# Design review: a minibinder for a bacterial HEPN domain protein

The target is a bacterial HEPN domain protein.

Target sequence: MADIKLVKEWFQYASNDLIIAQHAINDVYPKLLEIACYHCQQSAEKSLKGYLFFKDIEPPKKHDLRLLNSLCLELDKAFEVIRPYCADLTGYGVLTRYPNELDVDEAITKSVLDKAKQVYDFCLMKVSIVEIEMAEKENE

Starting minibinder: GEEEERREDQERFKRVVKEEFEALAARIERALERGNDELLEKLVALFELMFRFYVSIGRELSGLGPSDADLEDVLARMRDSLEDLFERVRRRRQ

Structure prediction before any mutation:
């Protein structure tokens, strides 16, 4: 298992992205919905990479959440449950240069934020499950 | 078709969820039998977190699909089947 301190840093950065996305929706006027969605994708990317680091797998330098989730699936079939979220989020990993290239409104953006939170929570939960499992085996 | 693929995705999701809860329940039962109270508390807390997470996902997917009452039914039946286990946990924690 990897250095838990580094793993916690990945999840802290992922959490920071969720905080920024929340502020871009709630506290910035006019609302920065595309920027919020971008940070939602960034949070999910860091969460998946954090899990891979925890399992001693160097994450590829890619933004493709489908790819990252498929690598996690090779280790734990439960990652199937967030596959739809990864598919929905992966397209937001690029900020556009042209108006209306991302067709998002406030409702869509809030849904995107909820999905990113679920990916974050799931990955962190899976790290906790494995940590407890390892402690169990060491005490047997 | 698309409907068959959607149905297969839902069944795979339900199977994954069921397996996860059964595995964790087995770990809780072993902790009970060994009297390992520290481990038991951690596993029960993890179970509660996992349950809320999968209920949340199931409700969100139901908002997109017409028939995901089945997932909530699966979770409810799993909760019922584990009721005896959690009553034993409660008695131990007194």
């Amino acid at each position: 298992m990897a250095d838990i301190k580094l793993v916690k840093e990945w999840f802290q950065y992922a959490s920071n992205d969720l905080i920024i996305a929340q502020h871009a929706i709630n506290d910035v006027y006019p609302k920065l919905l595309e920027i919020a969605c971008y940070h939602c994708q960034q949070s999910a990317e860091k969460s998946l990479k954090g899990y891979l680091f925890f399992k001693d797998i160097e994450p590829p330098k890619k933004h493709d959440l489908r790819l990252l989730n498929s690598l996690c699936l090779e280790l734990d079939k439960a990652f199937e449950v967030i596959r739809p979220y990864c598919a929905d989020l992966t397209g937001y990993g690029v900020l556009t240069r042209y108006p209306n290239e991302l067709d998002v409104d406030e409702a869509i953006t809030k849904s995107v934020l909820d999905k990113a939170k679920q990916v974050y929570d799931f990955c962190l939960m899976k790290v906790s499950i494995v940590e407890i499992e390892m402690a169990e085996k060491e005490n047997e | 078709g698309e409907e068959e693929e959607r149905r297969e995705d839902q069944e795979r999701f339900k199977r994954v969820v069921k397996e996860e809860f059964e595995a964790l329940a087995a770990r809780i039962e072993r902790a009970l039998e060994r009297g390992n109270d520290e481990l038991l508390e951690k596993l029960v807390a993890l179970f509660e977190l996992m349950f809320r997470f999968y209920v949340s996902i199931g409700r969100e997917l139901s908002g997109l699909g017409p028939s995901d009452a089945d997932l909530e039914d699966v979770l409810a039946r799993m909760r019922d089947s584990l009721e005896d286990l959690f009553e034993r946990v409660r008695r131990r924690r007194q």

All structures and binding effects here are computed, not measured.

## 1. Phe13Met

Phe13Met versus the running best, initially the starting design, is predicted to be equivalent and is not kept. On the binder's first helix, methionine rests against target Val81 as phenylalanine does, although binder Arg12 and Val16 lose some packing. The aromatic ring seems dispensable here.

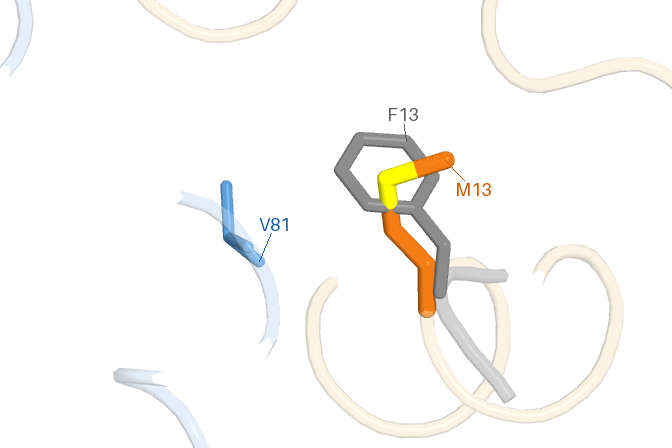
Phe13Met beside target Val81, with the old side chain in gray, the new one in orange and the target in blue. In every panel, a dashed line is a polar contact in that particular model; the text counts only contacts that most of the models share.

## 2. Glu20Met, Leu39Phe, Leu46Val

The predicted outcome of Glu20Met, Leu39Phe and Leu46Val for target engagement is a loss. The mutant cannot be placed reliably, so its contacts are unknown. In the running best, binder Glu20 forms a salt bridge with target Lys126, while the second-helix leucines lie against target Glu136 and Ile129, respectively. Methionine cannot supply that bridge, one possible cost.

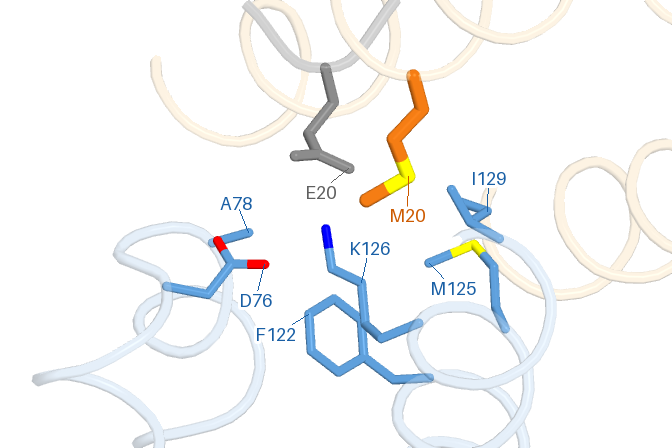
Glu20Met near target Asp76, Ala78, Lys126 and Ile129.

## 3. Arg34His, Leu46Val, Tyr54Phe

Carrying Arg34His, Leu46Val and Tyr54Phe, the modelled complex appears as stable as the running best, which stays. Binder Val46 still reaches target Ile129, but His34 loses the salt bridge to target Glu140, and Phe54 gives up tyrosine's contact with target Val81 and Phe122. New contacts from binder Glu19 to target Lys77 and binder Lys42 to target Ile132 may compensate.

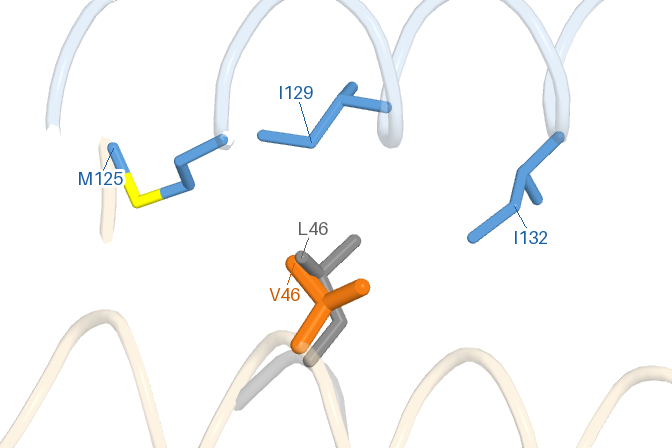
Leu46Val among target Met125, Ile129 and Ile132.

## 4. Val16Phe, Leu43Asn, Met50Phe

Once Val16Phe, Leu43Asn and Met50Phe are made, the predicted interaction is undermined, and no trustworthy pose emerges. The original side chains all make nonpolar contacts: Val16 with target Ala78 and Val81, Leu43 with target Ile132, and Met50 with target Met125. The rings may crowd their sites, and polar asparagine is a poor partner for isoleucine, but these effects cannot be separated.

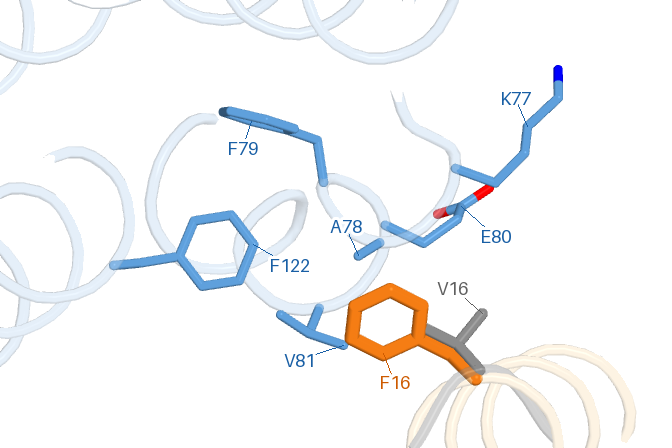
Val16Phe, laid onto the earlier design's pose, near target Ala78, Val81 and Phe122.

## 5. Glu20Arg, Leu46Ala

Glu20Arg with Leu46Ala is predicted to bind far more weakly than the running best. Its placement is uncertain. Arginine would put a positive charge where glutamate pairs with target Lys126, and alanine may be too short to cover target Ile129, even though valine reaches it.

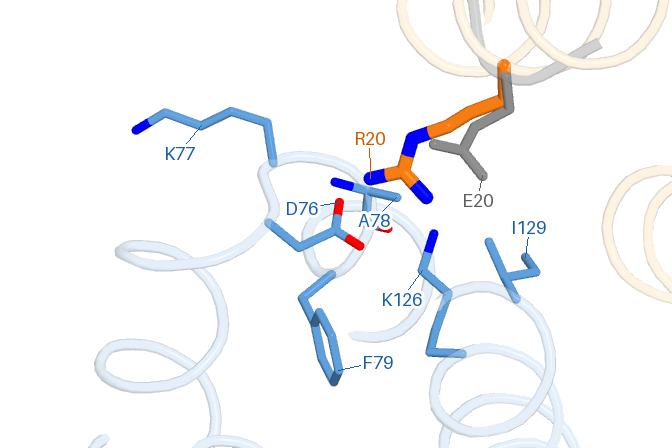
Glu20Arg, laid onto the earlier design's pose, near target Asp76, Ala78 and Lys126.

## 6. Arg27Met

The computed outcome of Arg27Met is an improvement, and this mutant becomes the running best. Arginine, on the first helix, lies along target Glu133 and forms a salt bridge with target Glu136. Methionine gives up the bridge, keeps the Glu133 contact and adds target Ile132; binder Glu19 also pairs with target Lys77. Covering a hydrophobic side chain is plausibly worth more here than an ion pair that competes with water.

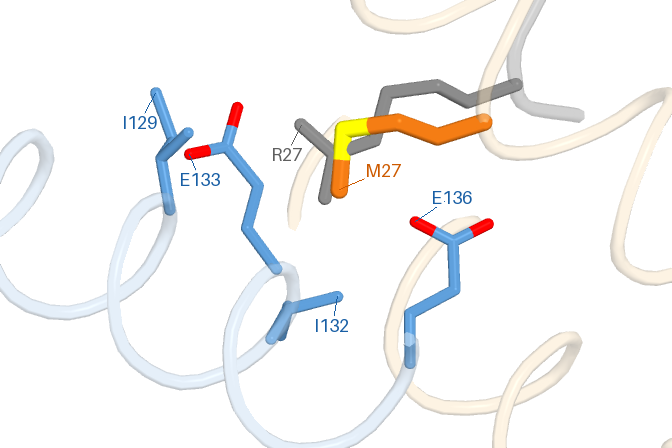
Arg27Met beside target Ile132, Glu133 and Glu136.

## 7. Leu39Phe, Leu43Ala, Arg88Glu

With Leu39Phe, Leu43Ala and Arg88Glu, the modelled complex appears less stable than the running best. Binder Phe39 adds target Ile132 to its contact with target Glu136, but Ala43 falls short of Ile132, and the bridge from binder Glu19 to target Lys77 disappears. Position 88, on the third helix, stays off the target. Lost packing at 43 is a plausible cause, though not isolated.

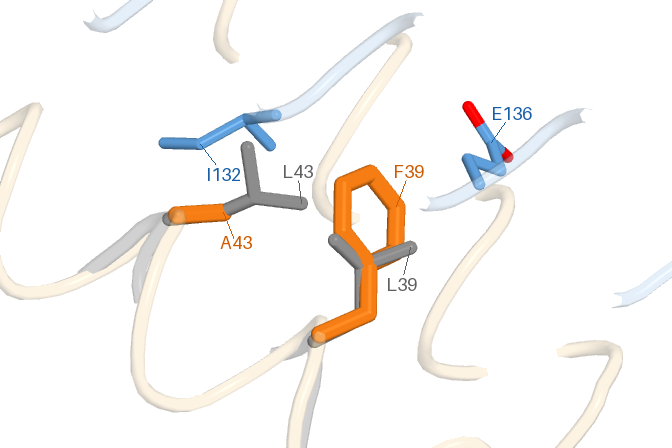
Leu39Phe and Leu43Ala near target Ile132 and Glu136.

## 8. Asp9Arg, Lys42Arg, Ser56Gly

Once Asp9Arg, Lys42Arg and Ser56Gly are made, the predicted interaction is strengthened, and all three are carried forward. Binder Arg42 settles against target Ile132, which lysine only grazes. Gly56 loses serine's hydrogen bond to target Gln118, and position 9 makes no lasting contact in either model. Extra cover for Ile132 may help, but the credit belongs to the set.

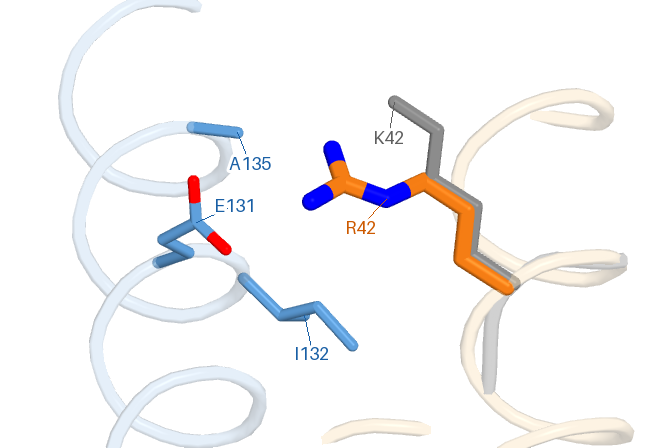
Lys42Arg near target Glu131, Ile132 and Ala135.

## 9. Gln10Ser, Leu39Phe

Gln10Ser with Leu39Phe comes out far weaker than the running best in the prediction. Binder Leu39 now lies against target Ile132 and Glu136; phenylalanine keeps Glu136 but trades Ile132 for target Ala135 and Asn139, toward the helix's end. That shift may matter, though Gln10Ser could contribute without touching the target.

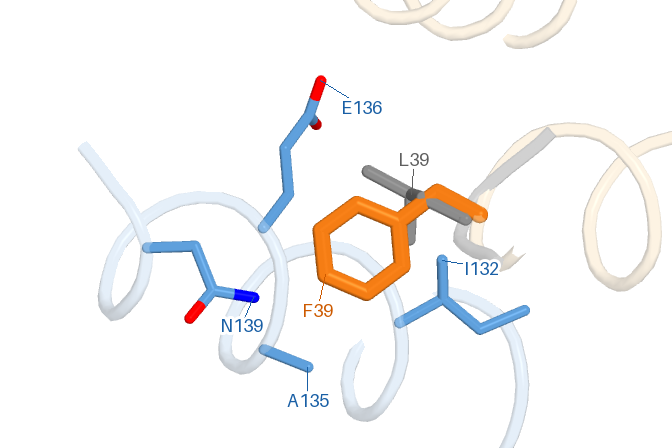
Leu39Phe beside target Ile132, Ala135, Glu136 and Asn139.

## 10. Glu19Tyr, Glu20Gln, Leu39Lys

The predicted result of Glu19Tyr, Glu20Gln and Leu39Lys is a large loss, with no dependable pose. Binder Glu19 has no persistent partner in the running best. Glutamine keeps Glu20's shape but lacks the charge that pairs with target Lys126, and Lys39 would bring a charge next to target Ile132. Every Glu20 replacement has fared poorly, always alongside other mutations.

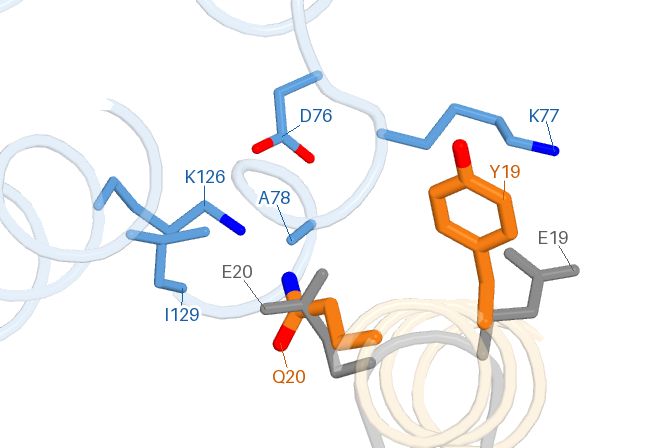
Glu20Gln and Glu19Tyr, laid onto the earlier design's pose, near target Lys77, Ala78 and Lys126.

## 11. Val16Phe, Leu43Tyr, Glu60Gln

Carrying Val16Phe, Leu43Tyr and Glu60Gln, the computed complex appears far less stable than the running best. Its geometry is too uncertain to read. Large rings replace the aliphatic side chains facing target Ala78, Val81 and Ile132, so crowding is plausible. Glutamine could in principle retain Glu60's hydrogen bond to target Tyr85.

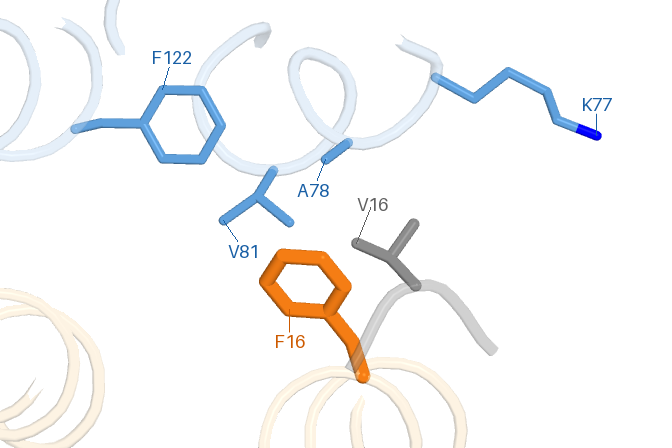
Val16Phe near target Lys77, Ala78, Val81 and Phe122.

## 12. Phe13Val, Leu39Phe, Phe53Val

With Phe13Val, Leu39Phe and Phe53Val in place, the predicted interaction is strengthened, giving a new running best. Binder Val13 keeps target Val81, and Phe39 this time holds target Ile132 and Glu136. Val53 keeps target Phe122 while exchanging Gln118 for Asp121 and Met125.

Binder Met27 and Leu46 gain contact with target Glu136 and Ser128, respectively, while binder Glu20, Arg42 and Tyr54 lose some packing. The smaller valines may let the helices seat differently. Phe39 also appears in losing mutants, so its value may depend on context.

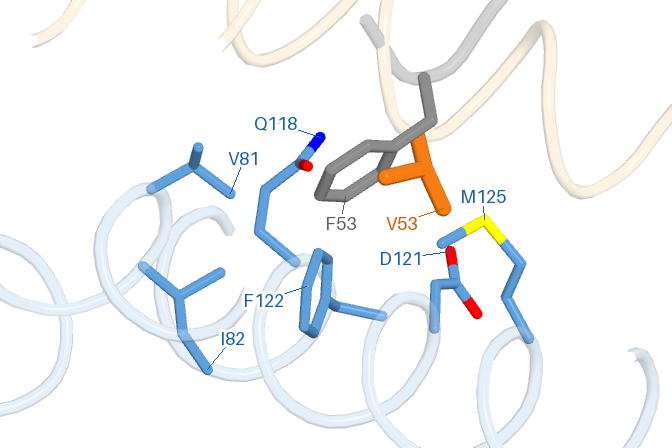
Phe53Val among target Gln118, Asp121, Phe122 and Met125.

## 13. Gln10Ser

Gln10Ser alone is predicted to be weaker than the running best. Neither side chain engages the target, and binder Arg42 even regains target Ile132, so contacts do not explain the loss. Serine's lower helix propensity might unsettle the first helix. The result also cautions against blaming Phe39 alone for mutant 9.

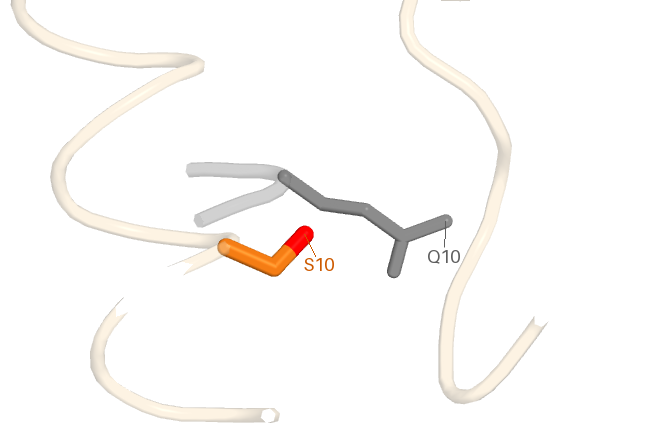
Gln10Ser, with no target residue close enough to draw.

## 14. Met50Ile

The modelled outcome of Met50Ile for target engagement is a large loss. Methionine, in the middle of the second helix, spans target Met125 and Ile129, whereas isoleucine retains only Met125. Both are hydrophobic, so the site probably needs methionine's long, flexible shape. That reading also fits the poor showing of the mutant carrying rigid Phe50.

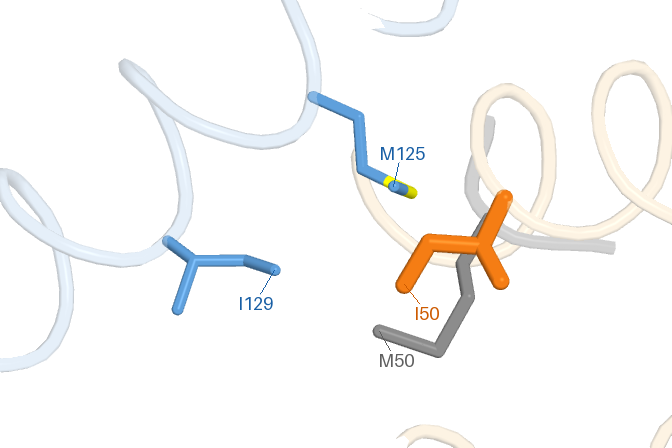
Met50Ile beside target Met125 and Ile129.

## 15. Val13Ile, Met27Phe, Leu49Val

Carrying Val13Ile, Met27Phe and Leu49Val, the predicted complex appears far less stable than the running best and has no well-defined arrangement. A ring may fit poorly where binder Met27 follows target Ile132, Glu133 and Glu136. Valine may fall short of Leu49's partners, target Asp121, Leu124 and Met125. Ile13 is a less obvious suspect, since larger residues have been accommodated there.

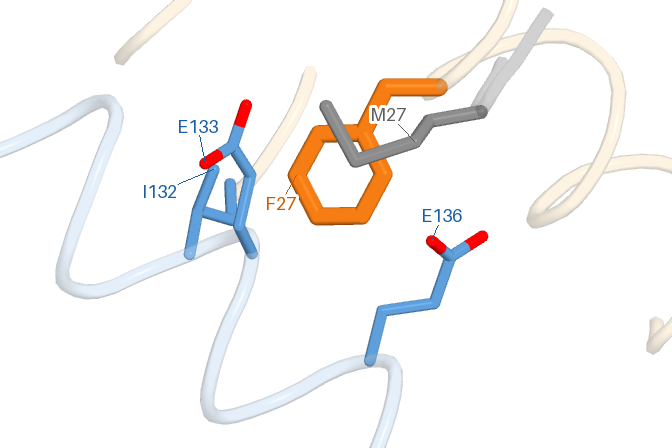
Met27Phe, laid onto the earlier design's pose, near target Ile132, Glu133 and Glu136.

## 16. Glu5Arg, Arg6Leu

Once Glu5Arg and Arg6Leu are made, the computed interaction is strengthened, and both join the running best. These positions near the binder's N-terminus make no stable target contact before or after, so contacts offer no explanation. An effect on the first helix or on local charge is possible.

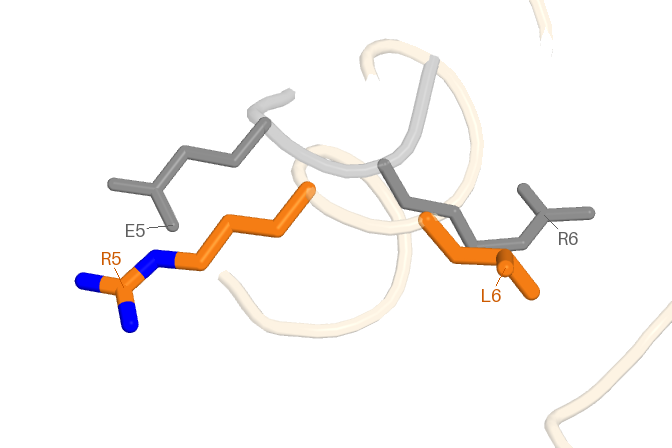
Glu5Arg and Arg6Leu, with no target residue close enough to draw.

## 17. Glu38Pro, Phe47Tyr, Glu87Ala

The mutant with Glu38Pro, Phe47Tyr and Glu87Ala is predicted to be weaker than the running best. None of the original residues holds the target, and of the new ones only Pro38 brushes target Asn139. Binder Met27, however, loses target Ile132. Proline or the added hydroxyl may shift the binder's helices and disturb that contact indirectly.

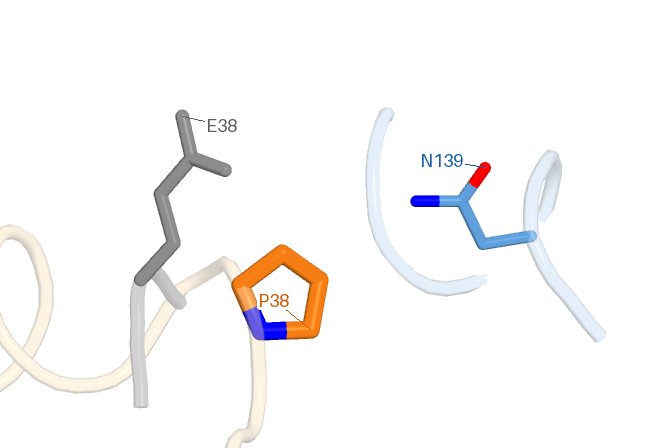
Glu38Pro near target Asn139.

## 18. Glu41Asp, Glu60Ala, Glu72Asp

The predicted effect of Glu41Asp, Glu60Ala and Glu72Asp is a loss. Binder Ala60 still touches target Tyr85 but cannot make glutamate's hydrogen bond to it. Positions 41 and 72 remain clear of the target. The missing bond is the visible cost, though aspartate also suits helices less well than glutamate.

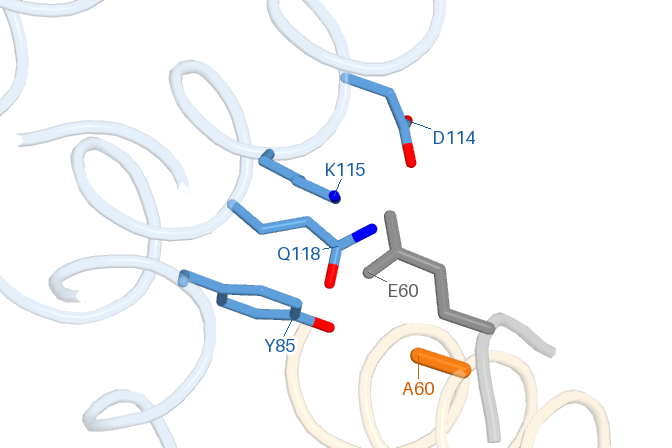
Glu60Ala near target Tyr85, Lys115 and Gln118.

## 19. Val16Glu, Asp37Val

With Val16Glu and Asp37Val, the modelled complex appears far less stable than the running best. Binder Glu16 keeps target Ala78 and gains a salt bridge to target Lys126, but loses Val81 and approaches the like charge of target Asp76. Binder Arg12 also loses its bridge to target Glu80, while position 37 stays out of contact. The new ion pair seems not to repay placing a charge in a nonpolar site.

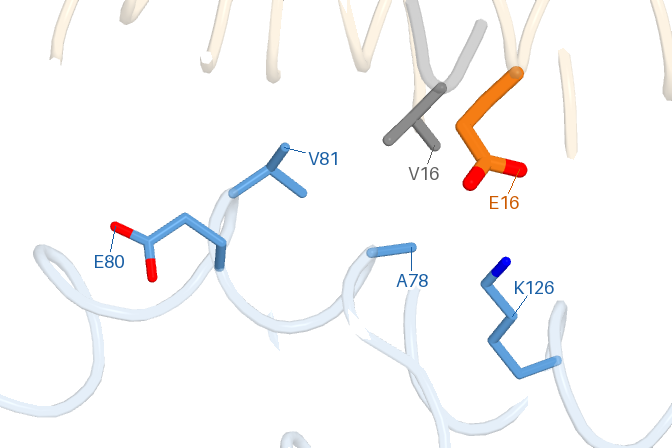
Val16Glu among target Ala78, Glu80, Val81 and Lys126.

## The final design

The best design overall is mutant 16, which carries Glu5Arg, Arg6Leu, Asp9Arg, Phe13Val, Arg27Met, Leu39Phe, Lys42Arg, Phe53Val and Ser56Gly. It is predicted to bind far better than the starting design, with a confidently modelled interface.

Final sequence: GEEERLRERQERVKRVVKEEFEALAAMIERALERGNDEFLERLVALFELMFRVYVGIGRELSGLGPSDADLEDVLARMRDSLEDLFERVRRRRQ

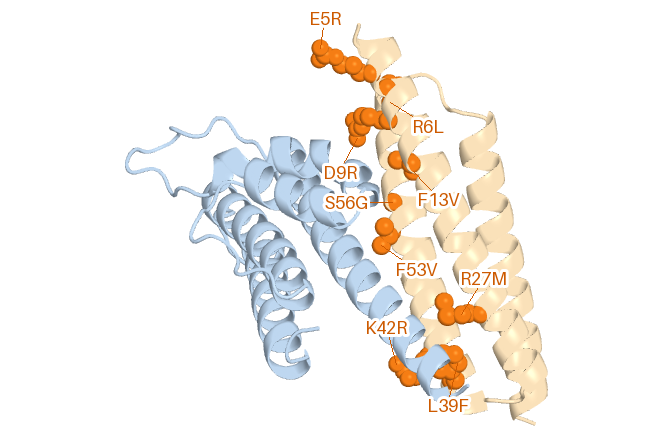
The final complex, with the target pale blue, the binder pale orange and side chains that differ from the start as orange spheres.

## What the target wants

The predictions favor hydrophobic cover along the target helix bearing Phe122, Met125, Ile129 and Ile132. Binder Met27 and Met50 have the clearest support, each from a single mutation, and flexible nonpolar side chains seem to suit both sites. Binder leucines 43, 46 and 49, with Phe39, Val53 and Tyr54, complete this surface. On the neighboring patch, binder Val13 and Val16 cover target Val81 and Ala78, and position 16 appears to need a small nonpolar residue.

The favored polar contacts pair binder Glu20 with target Lys126, and binder Arg12, Arg30 and Arg52 with target Glu80, Glu136 and Asp121, respectively. Binder Glu60 hydrogen-bonds to target Tyr85, which binder Ile57 also covers.

The predictions disfavor branching at binder position 50 and serine at 10. With less certainty, because the mutations came in groups, they argue against bulk or charge at 16, replacing Glu20 or Leu43, a ring at 27, and losing the hydrogen bond at 60. They do not favor trading hydrophobic fit for a salt bridge, and they show that positions outside the interface can still matter.